Client: The target is a HEPN domain-containing protein from a Saprospiraceae bacterium: MLTKQGHIDYWLKAGHESWDSAEFCYKGGRNVDALFFYCLAVEKYLKANFVLDNIQNLAPRIHELQAIYSQTEIQLEPELIDYLDNVNRWNLEGRYPDFKFSLHKLATADYMKNHLVKLNKLRICLLERL

The starting nanobody, numbered sequentially rather than by an antibody scheme, is: EVQLVESGGGLVQPGGSLRLSCAASGSISGIDYKAWYRQAPGKGRELVAGIFDDGSTRYADSVKGRFTISRDNAKNTLYLQMNSLRPEDTAVYYCAFLDIPSGRPRPYRYWGQGTLVTVSS

This is the structural model for those sequences.
Amino acid sequence: MLTKQGHIDYWLKAGHESWDSAEFCYKGGRNVDALFFYCLAVEKYLKANFVLDNIQNLAPRIHELQAIYSQTEIQLEPELIDYLDNVNRWNLEGRYPDFKFSLHKLATADYMKNHLVKLNKLRICLLERL
Amino acid sequence: EVQLVESGGGLVQPGGSLRLSCAASGSISGIDYKAWYRQAPGKGRELVAGIFDDGSTRYADSVKGRFTISRDNAKNTLYLQMNSLRPEDTAVYYCAFLDIPSGRPRPYRYWGQGTLVTVSS
């Protein structure tokens, strides 16, 4: 039987593994794949916070970052709250083939650099309570 | 390895001010985020204020406009200026430095031992 901390640790480990996959993809020049894994990492960190902030230990089986966030007690600045929707869109590539091709064109070196600054701040905010 | 020591806590009347200091020793290269947390008796530890490596800051809603986080990189010291103190600010205040190394499964937090702030008539 997993404890509450055991459930939190599961989501933290899963989030770190997705983040590491994102960084591997990014270093390999696979920017769109990197963005997908960054989104997964953020989702998993949010689920760790869900377990921390709720009596139930089973995180919801949803992928909408705002919906998970709304069930946590994390305090984010409004800019970062809005940013969750941008992050969430990176996970939509499989549903919308035209979006995947558009994201390949958008994901330049400058695009990645700017978003990594925001992603790193978001990661810090999601981890500071855990 | 980083070692953190808080100071500046004490007893103060409502409306008063205190300045907390957090002296860091050891290697602080790679620290991404520095923050003050507090823990009131019987409650969990909560964020008070944080400062990112680029100098940008964040604050808990309950302290915005009253508290100011700052740092002196030359002295390896983090500060918290607390103005307009209220009884609900009574807590043990902890300084924390967060290291999020790439390629590791878990971030590492360095914690101080804490300094008590009591706001009471």

Where do they meet?

Consultant: On a mostly helical surface. The binder's CDR1 and CDR2 face target Lys121, Ile124 and Glu128, while CDR3 reaches target Asp9, His16 and Leu127. Every structure and binding effect discussed here is computed, not measured.

Client: In the first trial, might p.Arg58Leu be expected to bind more poorly?

Consultant: Yes, far poorer binding is expected. In CDR2, Arg58 forms a salt bridge with target Glu128, rests against Cys125 and hydrogen-bonds to the Gln75 backbone. Leucine can make neither polar contact, which may explain why the variant has no reliable placement.

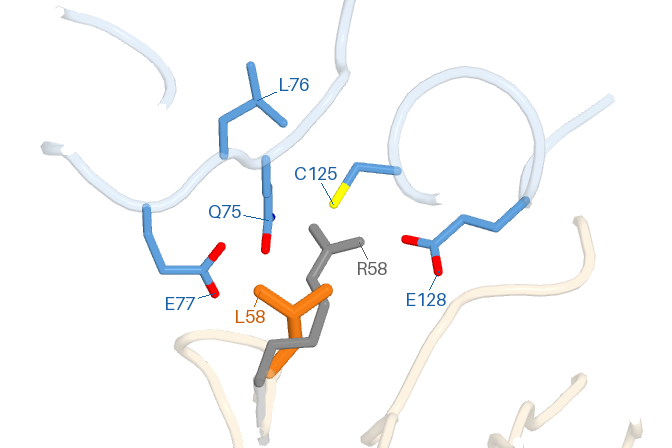
The p.Arg58Leu mutation overlaid near target Gln75, Cys125 and Glu128, with the old side chain gray, the new one orange and target residues blue. Each close-up shows one of several predicted models, with close polar atoms joined by dashes; the discussion ignores those that don't recur across predictions.

Client: Is p.Ser56Asp with p.Pro105Val worse at binding than the incumbent, our best design so far?

Consultant: No, it is predicted to be better, and both mutations carry forward. In CDR2, Asp56 turns serine's hydrogen bond with target Lys121 into a salt bridge with added packing. In CDR3, Val105 keeps the backbone hydrogen bond to target His16 and now also lies against Asp9 and Leu12. Either change could be responsible.

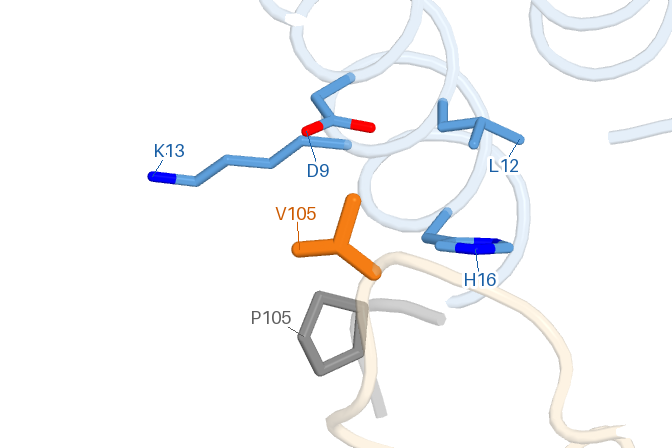
The p.Pro105Val mutation overlaid beside target Asp9, Leu12 and His16.

Client: Claim: p.Phe52Asp with p.Tyr59Leu beats the incumbent. Agree or disagree?

Consultant: Disagree; predicted binding is far worse, with no convincing pose. In CDR2, Phe52 covers target Lys121, Ile124 and Cys125, whereas Tyr59 only grazes target Glu77. Replacing a packed ring with a charge seems the likelier culprit, but the two effects are not separated.

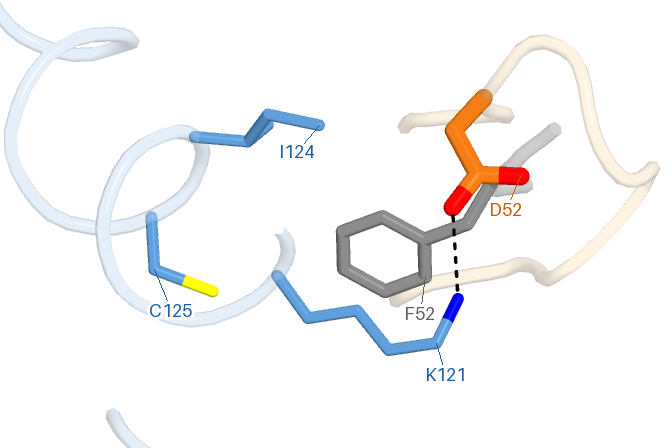
The p.Phe52Asp mutation with target Lys121, Ile124 and Cys125.

Client: Is p.Tyr33His going to bind worse?

Consultant: No, it is modelled as better and becomes the incumbent. This CDR1 position still meets target Ile124 but gives up its hydrogen bond to Glu128. Binder Phe52 also leaves target Cys125, and binder Arg58 and Arg109 lose hydrogen bonds to the target backbone. These losses do not explain the gain.

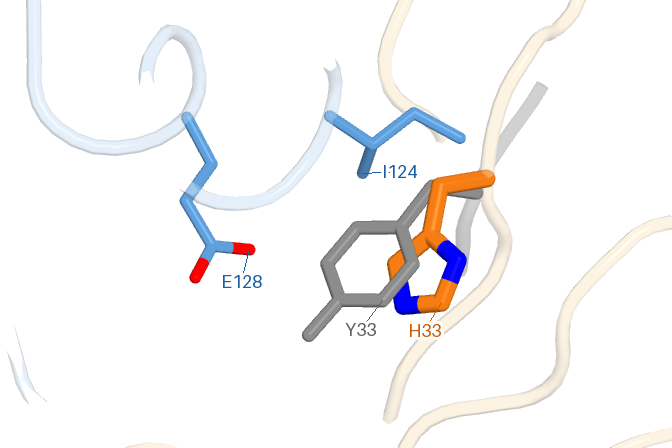
The p.Tyr33His mutation with target Ile124 and Glu128.

Client: What happens to binding with p.Arg58Leu in this new background?

Consultant: It is predicted to fall steeply again, leaving no dependable pose. Binder Arg58's remaining contact is the salt bridge to target Glu128, suggesting that this charge pair is what leucine fails to replace.

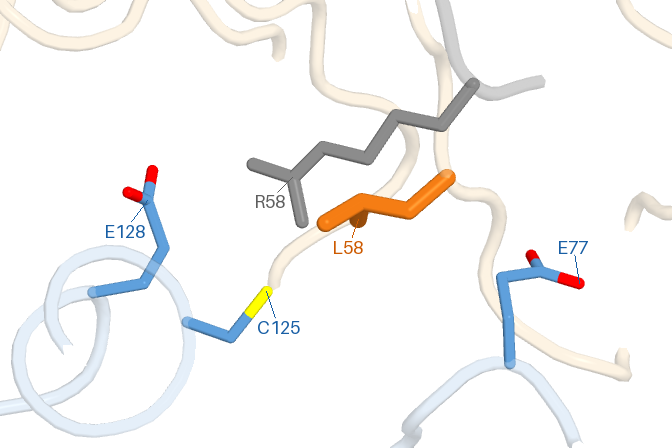
The p.Arg58Leu mutation with target Glu77, Cys125 and Glu128.

Client: Might p.Asp56Tyr bind more poorly?

Consultant: Yes, much poorer binding is expected. The binder's tyrosine still leans on target Lys121, but the salt bridge is gone. Since uncharged serine serves here in the starting design, the ring's bulk may add to the cost.

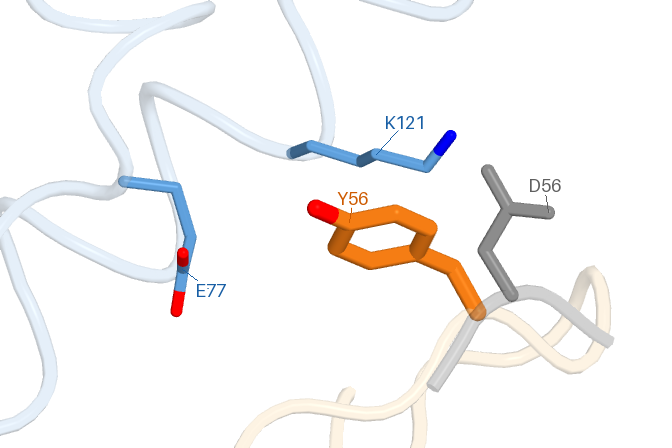
The p.Asp56Tyr mutation with target Glu77 and Lys121.

Client: Is p.Arg109Leu worse than the incumbent?

Consultant: No, its computed binding is better, so it stays. In the incumbent's CDR3, Arg109 lies against target Glu128 and hydrogen-bonds to its backbone. Leucine merely brushes that residue, so the contacts leave the improvement unexplained.

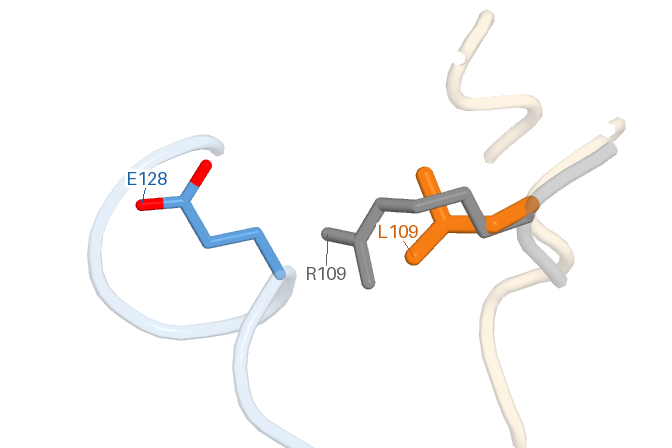
The p.Arg109Leu mutation with target Glu128.

Client: Claim: p.Phe52Leu makes a better binder. Agree or disagree?

Consultant: Disagree; it is predicted to bind far worse and cannot be placed with confidence. The incumbent's Phe52 spans target Lys121, Ile124 and, once more, Cys125. Leucine is also hydrophobic, so the broad, flat ring probably matters.

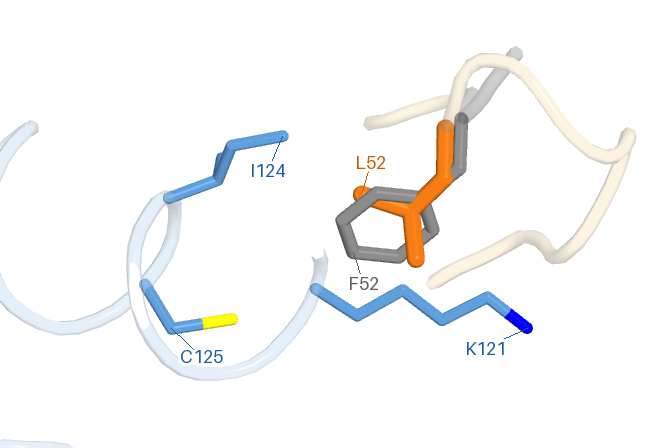
The p.Phe52Leu mutation overlaid near target Lys121, Ile124 and Cys125.

Client: Is p.Pro107Met going to bind worse?

Consultant: Yes, far worse in the prediction. Either CDR3 residue contacts target Leu127, but binder Ile100 loses Leu127, binder Val105 loses target Asp9, and binder Leu98 shifts from target Glu128 to Ile124. Gains elsewhere, including a hydrogen bond from binder Tyr37 to Glu128, apparently fail to compensate. Proline's rigidity may hold the loop in shape.

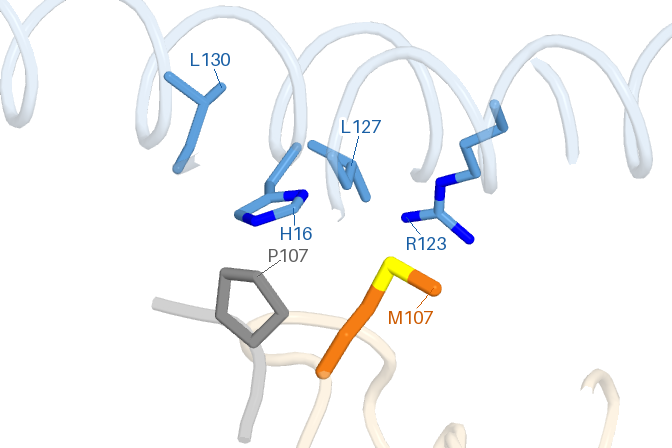
The p.Pro107Met mutation with target His16, Arg123, Leu127 and Leu130.

Client: What happens to binding with p.Leu98Asp?

Consultant: It is expected to drop sharply, and the pose becomes uncertain. Leu98 in CDR3 sits against target Glu128, so aspartate would probably bring two negative charges together.

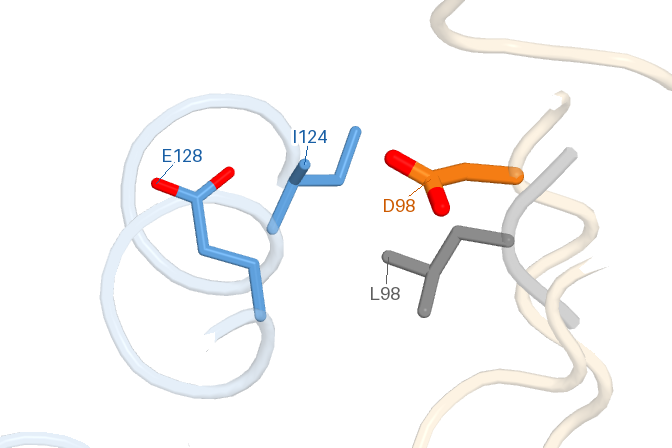
The p.Leu98Asp mutation with target Ile124 and Glu128.

Client: Might p.Ile100Leu bind more poorly?

Consultant: No, better binding is expected, and the mutation is kept. In the incumbent's CDR3, Ile100 contacts target Leu127; leucine reaches Arg123 as well, while binder Pro101 settles against target His16. Moving the side chain's branch outward may improve the fit.

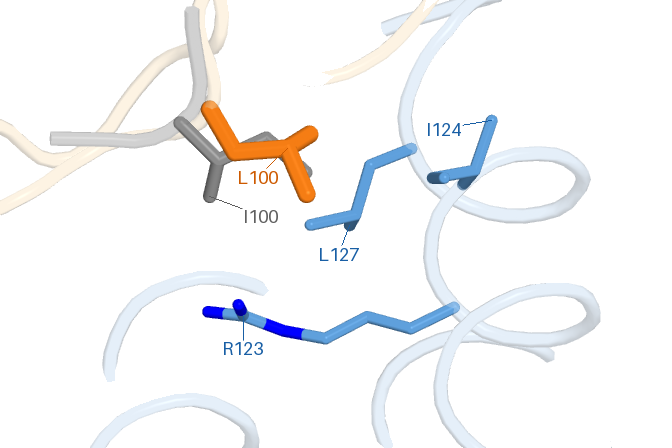
The p.Ile100Leu mutation with target Arg123, Ile124 and Leu127.

Client: Is p.Asp56Asn with p.Leu100Tyr worse than the incumbent?

Consultant: Yes, it is modelled as far worse, without a trustworthy pose. Binder Asn56 lacks the charge that pairs with target Lys121, and binder Tyr100 may be too large for leucine's place against target Arg123 and Leu127. This trial cannot divide the blame.

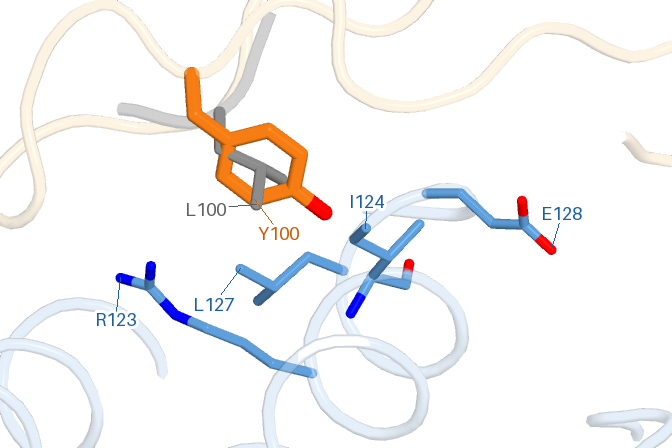
The p.Leu100Tyr mutation with target Arg123, Ile124, Leu127 and Glu128.

Client: Claim: p.Phe52Leu with p.Arg106Phe binds better. Agree or disagree?

Consultant: Disagree; predicted binding is far weaker, with no settled placement. Arg106 in CDR3 touches target Gln5 and forms a salt bridge with Asp9 that phenylalanine cannot make. However, p.Phe52Leu is already damaging alone, so the cost at position 106 is unclear.

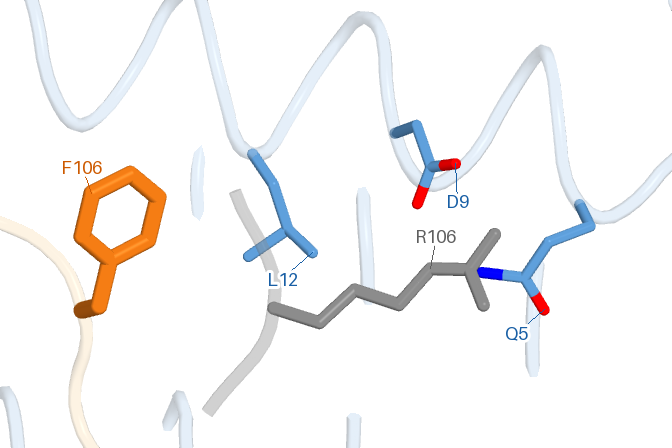
The p.Arg106Phe mutation overlaid near target Gln5, Asp9 and Leu12.

Client: Is p.Asp56Tyr with p.Arg104Met going to bind worse?

Consultant: Yes, far worse by prediction. Binder Tyr56 again touches target Lys121 without a salt bridge, while CDR3 position 104 only skims target His16 either way. Other contacts come and go, with binder Val105 and Pro107 losing target Asp9 and Leu130, respectively. Given its effect alone, p.Asp56Tyr could account for the decline.

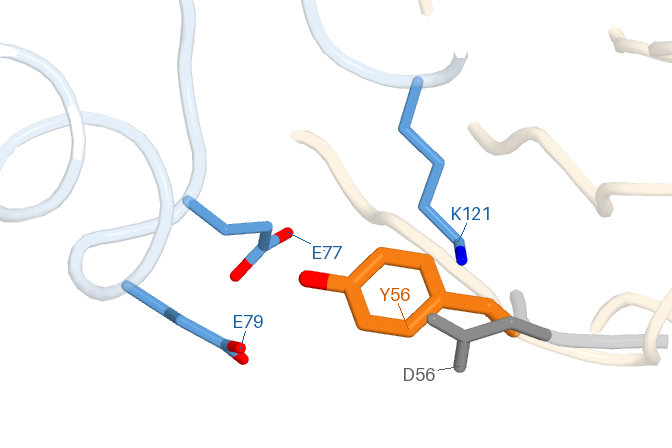
The p.Asp56Tyr mutation with target Glu77, Glu79 and Lys121.

Client: What happens to binding with p.Tyr108Ile?

Consultant: It is predicted to go down a long way. Neither residue at this CDR3 position holds a lasting contact with the target, so the interface offers no explanation. Tyrosine might support the loop from within.

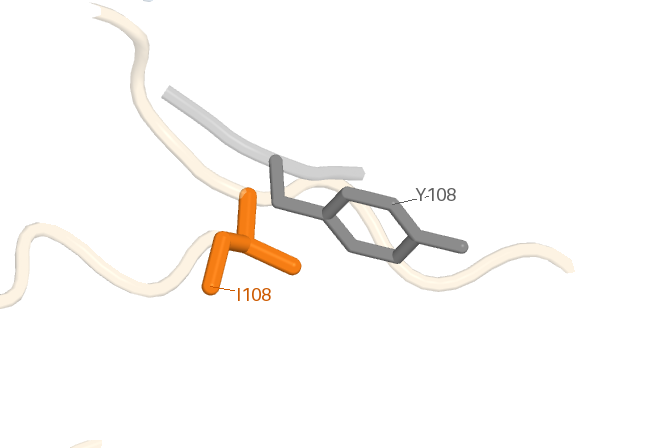
The p.Tyr108Ile mutation, with no target residue near enough to draw.

Client: Which design comes out best overall?

Consultant: The one combining p.Tyr33His, p.Ser56Asp, p.Ile100Leu, p.Pro105Val and p.Arg109Leu. It is predicted to bind far better than the start, with a confidently modelled interface. Its sequence is: EVQLVESGGGLVQPGGSLRLSCAASGSISGIDHKAWYRQAPGKGRELVAGIFDDGDTRYADSVKGRFTISRDNAKNTLYLQMNSLRPEDTAVYYCAFLDLPSGRVRPYLYWGQGTLVTVSS

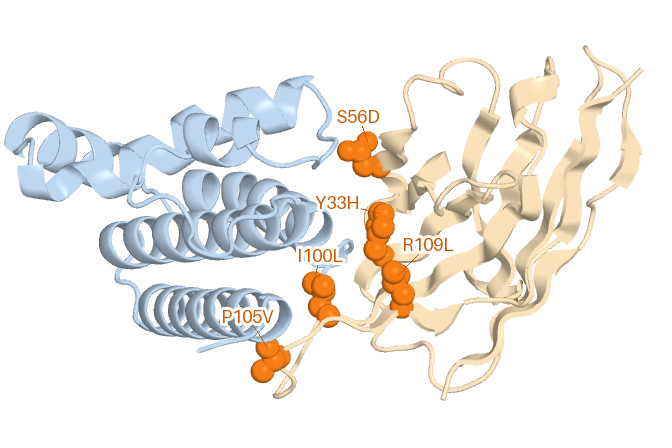
The whole final complex, with the target pale blue, the binder pale orange and side chains that differ from the start as orange spheres.

Client: What does this target want from a binder?

Consultant: The predictions favor close packing on its helices, bordered by complementary charges. In CDR2, that means aromatic Phe52 against target Lys121 and Ile124, acidic Asp56 facing Lys121, and basic Arg58 facing target Glu128. Binder Asp54, Lys64 and Arg106 add salt bridges to target Lys121, Glu77 and Asp9, respectively, though no trial isolates them.

They also favor binder His33 over tyrosine against target Ile124, and leucine over arginine at binder position 109. CDR3 supplies nonpolar packing: Leu100 on target Arg123 and Leu127, Val105 on target Asp9 and Leu12, and Pro107 on target Leu127 and Leu130.

In the binder, they argue against removing the charges at 56 and 58, losing the ring at 52, placing an acid at 98, or replacing Pro107 with methionine or Tyr108 with isoleucine.